The starting design was an 86-residue helical minibinder set against an AB hydrolase-1 domain-containing protein from Candidatus Woesebacteria.

Target sequence, possibly one domain of the protein: MKTIILPGYSLHNKDWAQDLKRELNLGHEIIVHNWEHWQGKASLSPRRETARILQELGEGEVNIIAKSVGTFICVILAPNLKGRVRKVILCGIPSVSNDRKEKFIDGLREIPSENVICFQNAGDPFASYDEVKIFLAGVSPKIKVIKKERSDHSYPYPEEFTRFLNE

Starting binder sequence: EEEEEEEDLKLQEKMIEVIEKEAQKLIDAGANPEDPKEVKAMYPLIENIVFKKFGLDRSDKTMKDIYWIAFIRVMEDFQYEYKKKQ

Structure prediction before any mutation:
């Protein structure tokens, strides 16, 4: 069993992901996915990143912790894992648009809703907790959405992440 | 297929440059990049500028996704820098 962290777009998210990896107490391998675009001006390709992630994961059961743009890659990736996804943590979902809703529906369809949790800051600058709660109700209504009392795009919740993944 | 994807990635890079410029103007004029109402207002304004500049079809879902990814990338950087200044 492995846990993979899919961080936000910008290079400063590497620090968040490495800090999270250090603080997660899971007893199994934790992988921080390093985006190809962190090597300069390269852009994010969901197709290329999905392929790179599949190679990193090899075989076996997988938990996913995804932040921001990582949540979009997560829902594209999950069908390619063909039932190997054990638990998913989404945080800082940066879109509540209908444009991406079908991808969230498709990506989460085969994962039991009790195995998906979302942490969303009340005042997240891309999408508030209230907006994400409504969005996810339209995706899979039983997914728990946890409100955090922050007004930024920071998701430093290793104890809660550990608790959910160990349940 | 690979050639088309490389063109889309190059377009994403060009979009990032335009979004940075236009968002910086709004932030310099007093917009708070951590305020969800202000970020929500920036999104369609800058989208219009980008789609017009590059002659993009507003119904093209691939271009809308590329823009969305580029916008998130730019705004994350502005939010990070804004928080450091607080």
């Amino acid at each position: 069993m492995k846990t993979i962290i899919l961080p936000g777009y910008s290079l400063h998210n590497k620090d968040w992901a490495q800090d999270l990896k250090r603080e997660l107490n899971l007893g199994h391998e934790i992988i921080v996915h390093n985006w190809e675009h962190w090597q300069g001006k390269a852009s994010l390709s969901p197709r290329r990143e999905t392929a790179r992630i599949l190679q990193e994961l090899g075989e076996g059961e997988v938990n996913i912790i995804a932040k921001s743009v990582g949540t979009f890659i997560c829902v594209i990736l999950a069908p390619n894992l063909k039932g190997r996804v054990r638990k998913v943590i989404l945080c800082g979902i940066p879109s509540v648009s209908n444009d991406r809703k079908e991808k969230f529906i498709d990506g989460l369809r085969e994962i039991p809703s009790e195995n998906v949790i979302c942490f969303q800051n009340a005042g997240d600058p891309f999408a508030s907790y209230d907006e994400v709660k409504i969005f996810l109700a339209g995706v899979s209504p039983k997914i728990k959405v946890i409100k955090k009392e922050r007004s930024d795009h920071s998701y430093p919740y290793p104890e809660e992440f550990t608790r959910f993944l160990n349940e | 297929e690979e050639e088309e994807e490389e063109e889309d990635l190059k377009l994403q890079e060009k979009m990032i440059e335009v979004i940075e410029k236009e968002a910086q103007k709004l932030i310099d004029a007093g917009a708070n990049p951590e305020d969800p109402k202000e970020v929500k207002a920036m999104y369609p304004l800058i989208e219009n500028i980008v789609f017009k500049k590059f002659g993009l079809d507003r119904s093209d879902k691939t271009m809308k996704d590329i823009y969305w990814i580029a916008f998130i990338r730019v705004m994350e950087d502005f939010q990070y820098e804004y928080k450091k200044k607080q």

All structures and outcomes here came from computed predictions, not from measurements of binding.

Binder helix 3 supplied most of the interface. Its Trp68 lay against target Phe72, Pro94, Ser95 and Arg100, its Ile69 against target Tyr9 and Leu44, and its Ile72, Met75, Glu76 and Gln79 around target Phe126. Binder helix 1 ran along target Ser43 to Arg48, while helix 2 met target Pro125, Phe126 and Glu131. This design was the first lead, and each variant was made from the current lead and compared with it.

Val39Phe + Trp68Met gave a poorer predicted binder. Binder Phe39 kept the contact with target Phe126 and added Pro125, but binder Met68 no longer reached target Pro94. The salt bridge from binder Lys64 to target Asp99 also disappeared. A flexible methionine may have been a poor substitute for the broad indole ring, though neither mutation was tested alone.

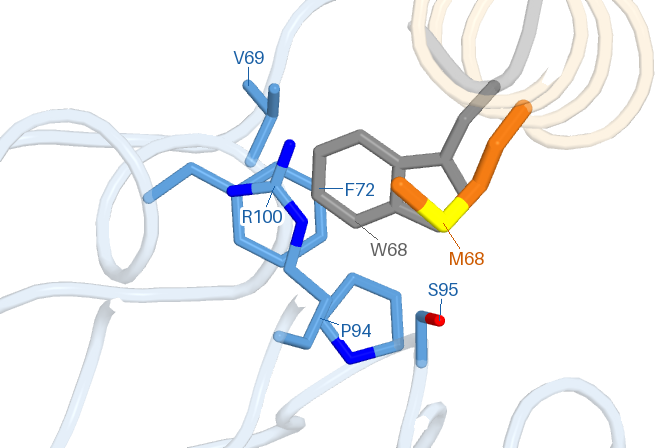
Trp68Met, with the old side chain in gray, the new one in orange, and target Val69, Phe72, Pro94, Ser95 and Arg100 in blue. Only one of the repeated predictions is pictured each time, with dashes for its possible hydrogen bonds; the discussion ignores those that don't recur across predictions.

Leu9Ala + Lys83Gln ranked about level with the starting design. Binder Ala9 kept its backbone hydrogen bond to target Ser43 but lost the packing against Ser43 and Ser45. Binder Gln83 gave up a salt bridge with target Asp152 while removing a positive charge near target Arg150, effects that may have offset each other.

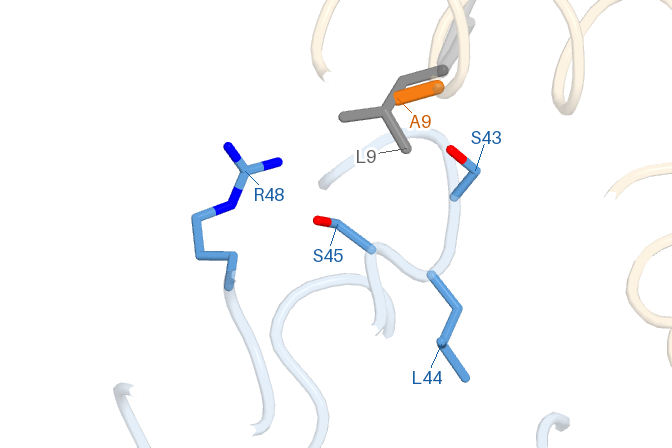
Leu9Ala beside target Ser43, Leu44, Ser45 and Arg48.

Leu9Gln + Ile72Ala was predicted to bind far worse. Binder Gln9 added hydrogen bonds to target Arg48 and the Ser43 backbone, whereas binder Ala72 lost target Pro94 and only grazed Phe126. Since the previous variant had tolerated losing the leucine, a hydrophobic gap at binder position 72 was the likelier cause, although a cost from glutamine could not be excluded.

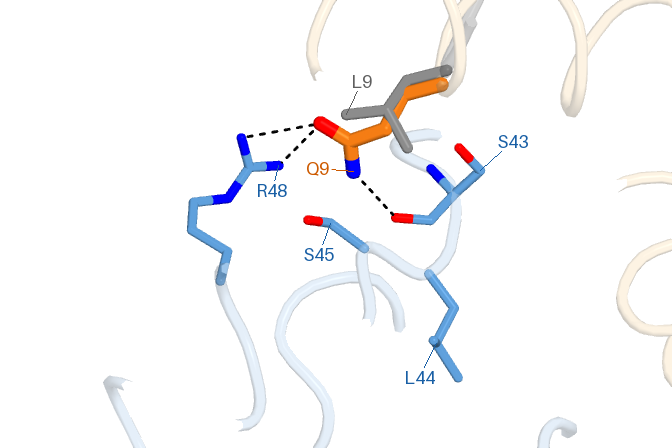
Leu9Gln with target Ser43, Leu44, Ser45 and Arg48.

Glu6Lys left predicted binding about unchanged. Binder Glu6 had formed a salt bridge with target Arg48, and the lysine found no lasting partner. That ion pair apparently contributed little, as is common where water competes for charged groups.

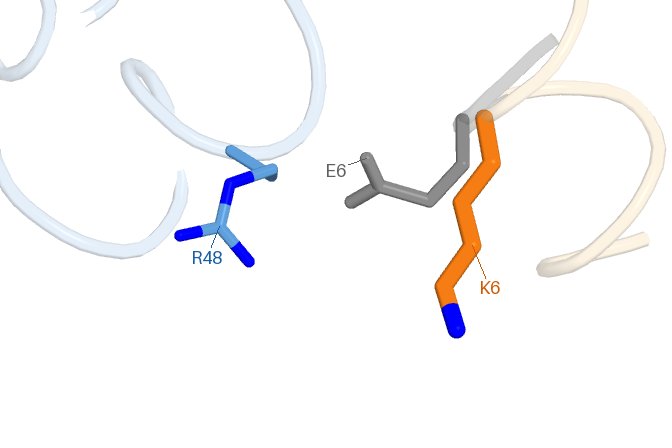
Glu6Lys and target Arg48.

Lys64Arg was predicted to strengthen binding and became the current lead. Binder Arg64 preserved the salt bridge with target Asp99, while binder Lys61 gained contacts with the same aspartate and binder Trp68 reached target Val69. Arginine's flat guanidinium group can meet a carboxylate with paired hydrogen bonds, which may have steadied this end of helix 3.

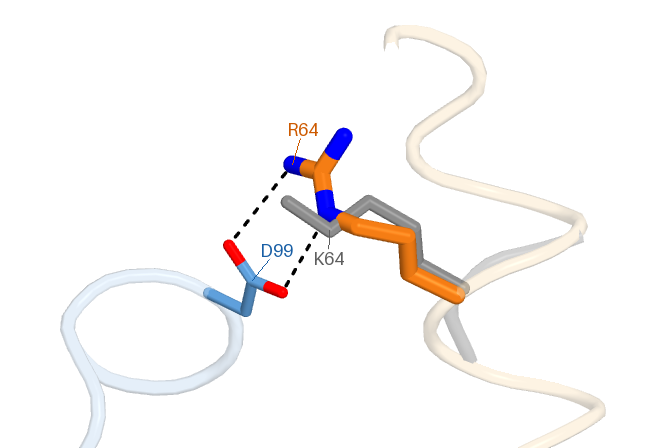
Lys64Arg beside target Asp99.

Pro36Asn ranked higher and was carried forward with Arg64. Like the proline, binder Asn36 rested against target Pro125, and it added a hydrogen bond to the backbone of target Asp124. An amide suits the exposed backbone of a loop, but removing proline's conformational constraint could also have helped. The gain came despite binder Glu34 now lying near the similarly charged target Asp152.

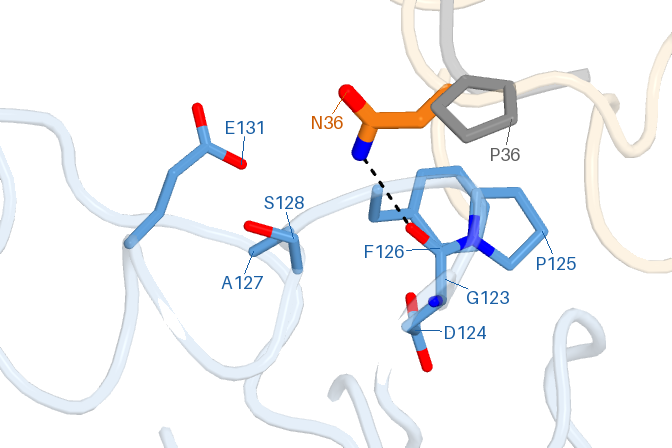
Pro36Asn with the target segment from Gly123 to Ser128 and target Glu131.

Ile72Val + Arg73Lys was predicted to stabilize the complex, and both mutations joined the current lead. Binder Val72 still contacted target Pro94 and Phe126, preserving the packing that alanine had lost. Binder Lys73 stayed against target Tyr9 and added a hydrogen bond to Ser10. Nearby, binder Asp77 gained a hydrogen bond to target His12, while binder Glu76 lost those to target Asn13 and the Tyr9 backbone. The benefit could not be assigned to either mutation alone.

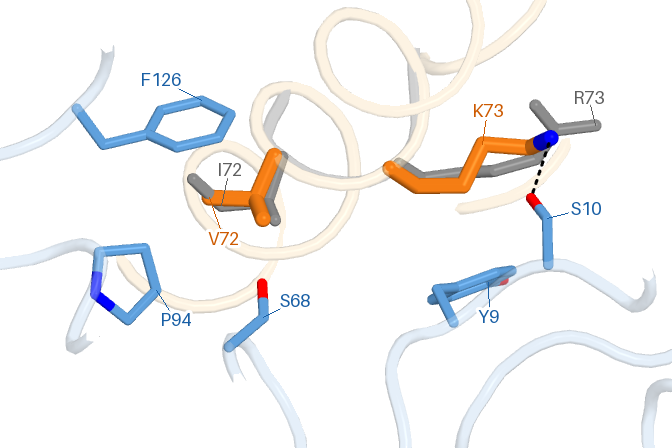
Ile72Val + Arg73Lys among target Tyr9, Ser10, Ser68, Pro94 and Phe126.

Ile16Leu + Lys73Tyr ranked lower than the current lead. Binder position 16 exchanged a glancing contact with target Tyr9 for packing against Ala42. Binder Tyr73 lay against target Tyr9 and Ser10 without the lysine's hydrogen bond, and binder Lys61 let go of target Asp99. A rigid ring may have suited this polar spot less than a flexible amine, though the leucine could have contributed.

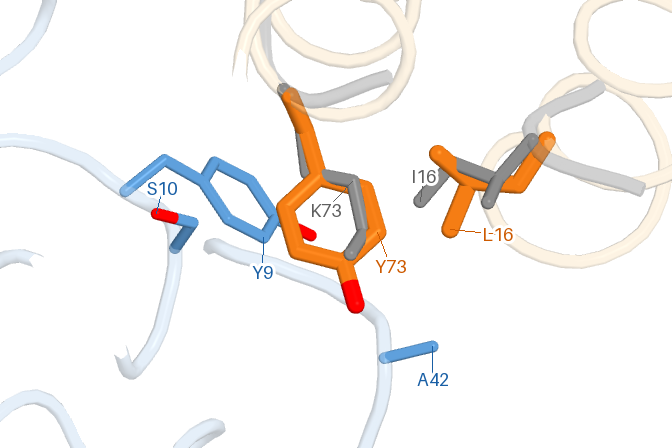
Ile16Leu + Lys73Tyr with target Tyr9, Ser10 and Ala42.

Glu5Asp made no appreciable difference to predicted binding. Although shorter by a methylene group, binder Asp5 retained the hydrogen bond to target Ser45 and the salt bridge with target Arg47.

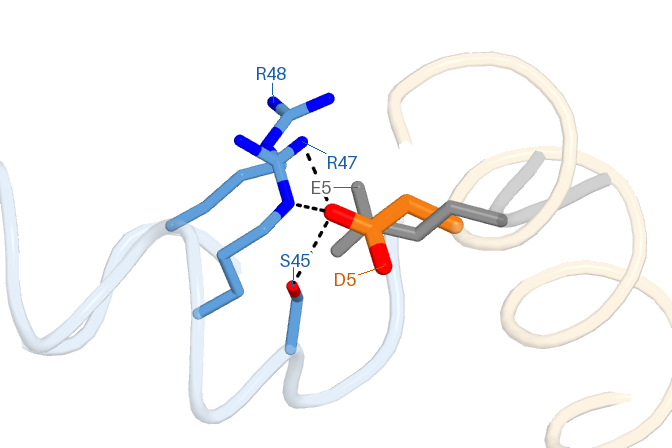
Glu5Asp near target Ser45, Arg47 and Arg48.

Glu13Ala + Ile69Phe ranked alongside the current lead. Binder position 13 bonded to target Ser43 through its backbone, so alanine could do the same. Binder Phe69 kept target Leu44 but traded Tyr9 and Val69 for Pro46 and Phe72, plausibly an even exchange of hydrophobic surface.

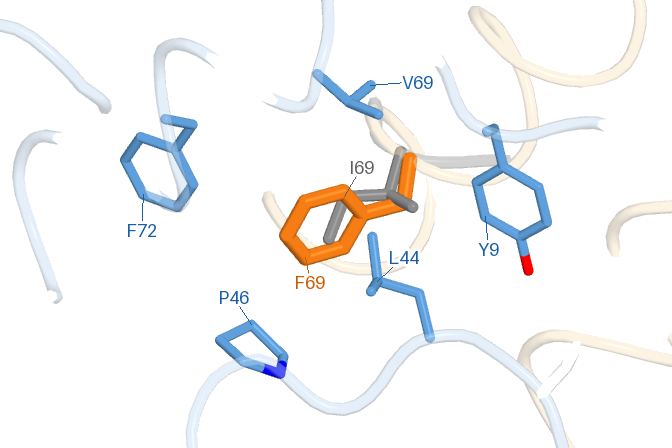
Ile69Phe among target Tyr9, Leu44, Pro46, Val69 and Phe72.

Glu5Asp + Ile69Phe was predicted to bind about as well as the current lead. The phenylalanine made the same exchange of partners, but this time binder Asp5 had no persistent contact with the target. Its links to target Ser45 and Arg47 therefore seemed dispensable.

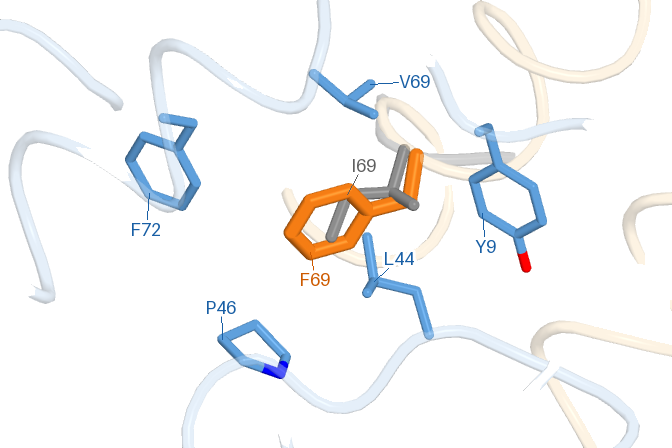
Ile69Phe, from the pairing with Glu5Asp, beside target Tyr9, Leu44, Pro46, Val69 and Phe72.

Ile69Phe alone left the ranking essentially where it was. The ring contacted target Leu44, Pro46, Val69 and Phe72, again at the expense of Tyr9. Isolating the mutation suggested that this patch had room for a larger hydrophobic group without rewarding it, and the current lead kept Ile69.

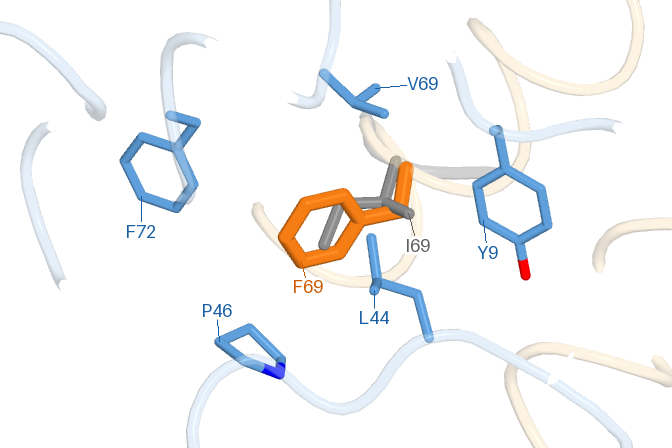
Ile69Phe as a single mutation, with target Tyr9, Leu44, Pro46, Val69 and Phe72.

Gln79Met + Lys83Gln produced a comparable predicted binder. Binder Met79 kept target Pro125 and Phe126 and added His153. Binder Gln83 replaced the salt bridge to target Asp152 with a hydrogen bond to Ser154, and no longer placed a like charge near target Arg150. As before, a variant without that lysine showed no net cost.

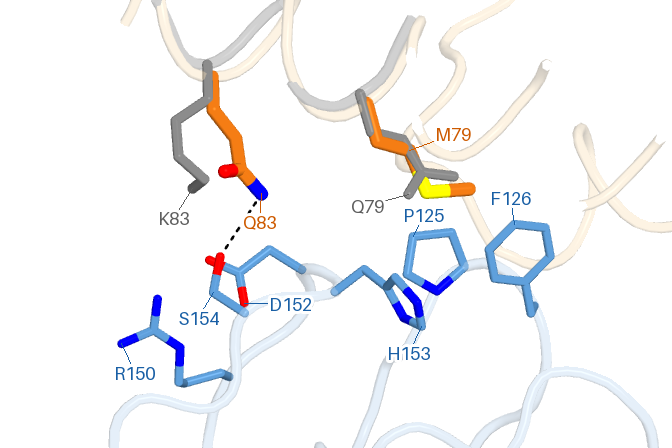
Gln79Met + Lys83Gln with target Pro125, Phe126, Arg150, Asp152, His153 and Ser154.

Lys61Ser was predicted to be roughly neutral. Binder Lys61 had leaned on target Asp99 and hydrogen-bonded to its backbone, and the short serine did neither. Those contacts had appeared with Lys64Arg, so they were probably not the main source of that earlier gain.

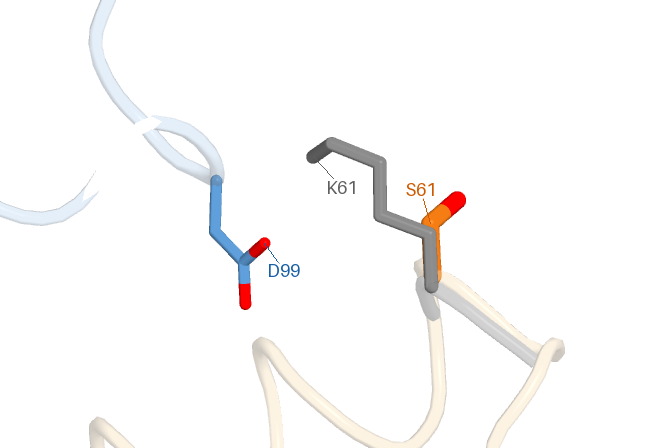
Lys61Ser and target Asp99.

Glu5Lys + Asn36Phe ranked about the same as the current lead. Binder Lys5 lost target Ser45 and Arg47, but neighboring binder Glu4 took over the hydrogen bond to Ser45. Binder Phe36 stayed against target Pro125 without bonding to the Asp124 backbone. This cast doubt on that bond as the explanation for Pro36Asn: replacing proline may have mattered more, or the ring's packing may have compensated.

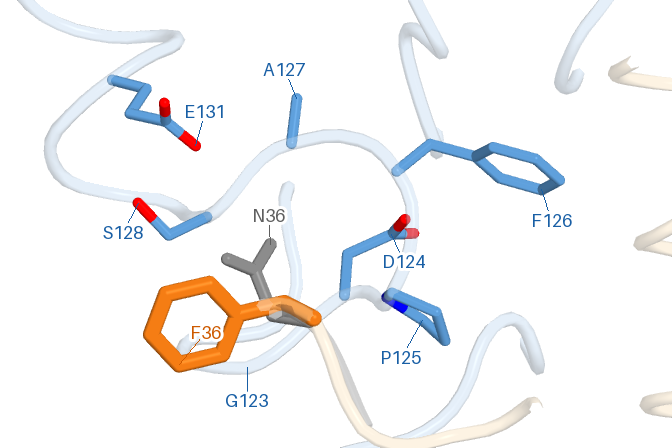
Asn36Phe with the target segment from Gly123 to Ser128 and target Glu131.

Lys73Asn was predicted to weaken binding. Binder Asn73 still touched target Tyr9 but made no hydrogen bond to Ser10, and binder Gln12 lost its bond to target Tyr9. Binder Glu76 gained bonds to target Asn13 and the Tyr9 and Ser10 backbone, evidently without making up the difference. Of the residues tried at binder position 73, only lysine bonded to target Ser10, suggesting that its reach and terminal amine suited the site.

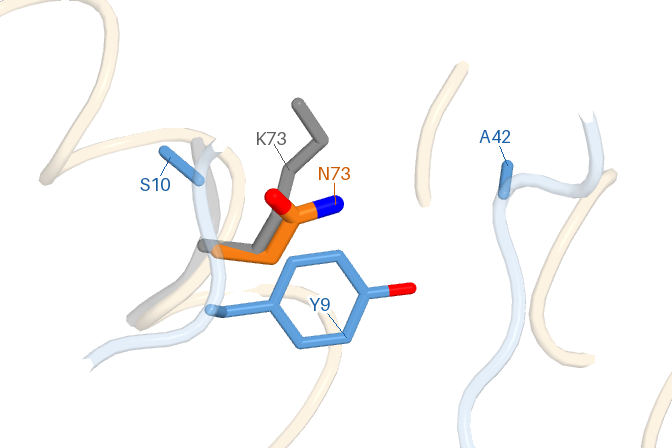
Lys73Asn with target Tyr9, Ser10 and Ala42.

Glu2Asp had little effect on the predicted stability of the complex. Binder Glu2 had only brushed target Arg47, whereas Asp2 formed a salt bridge with it. Adding an ion pair at this end of helix 1 seemed to matter as little as removing one.

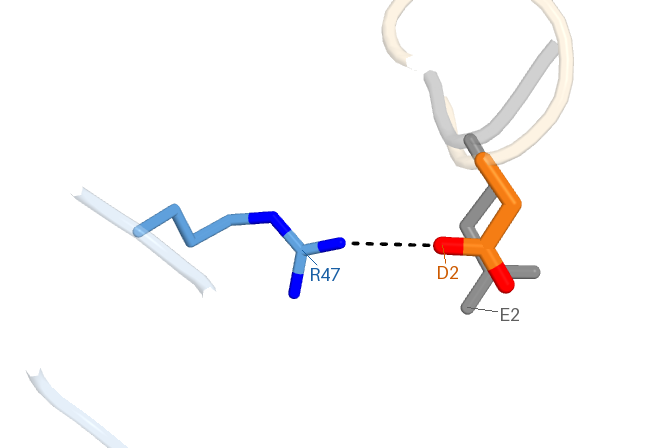
Glu2Asp beside target Arg47.

The best design overall carried Pro36Asn + Lys64Arg + Ile72Val + Arg73Lys. It ranked far higher than the starting design, and its interface was predicted with confidence.

Final binder sequence: EEEEEEEDLKLQEKMIEVIEKEAQKLIDAGANPEDNKEVKAMYPLIENIVFKKFGLDRSDKTMRDIYWIAFVKVMEDFQYEYKKKQ

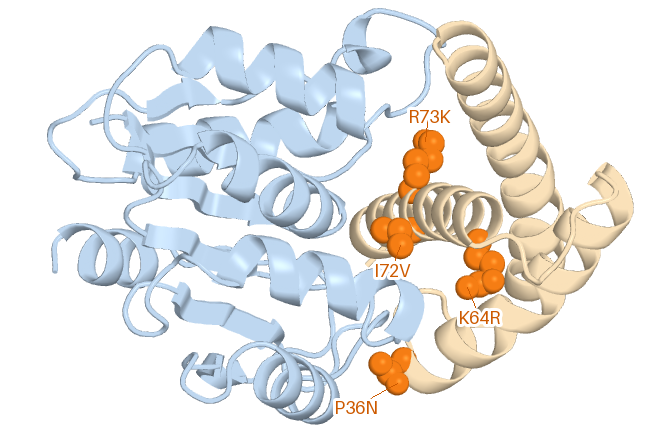
The final complex, with the target in pale blue, the binder in pale orange, and the side chains changed by Pro36Asn + Lys64Arg + Ile72Val + Arg73Lys as orange spheres.

Taken together, the predictions favored a binder whose helix 3 laid hydrophobic side chains across target Val69, Phe72, Pro94 and Phe126. On the binder, that meant tryptophan at 68, isoleucine or phenylalanine at 69, and a branched aliphatic residue such as valine at 72. Around this core they favored binder Arg64 facing target Asp99, binder Lys73 reaching target Ser10, and asparagine over proline at binder position 36, where phenylalanine was also tolerated in a paired variant. Binder Phe71 and Met75 covered target Phe126, and binder Gln12, Glu76 and Asp77 supplied hydrogen bonds, but none of these was varied, so their importance remained untested.

The predictions disfavored asparagine at binder position 73. They also disfavored variants carrying Met68, Tyr73 and especially Ala72, although each came with a second mutation. Charges at binder positions 5, 6, 61 and 83 could be removed or reversed with little predicted effect in the variants tried, so preserving the central packing and its neighboring hydrogen bonds appeared more useful than adding salt bridges at the edges.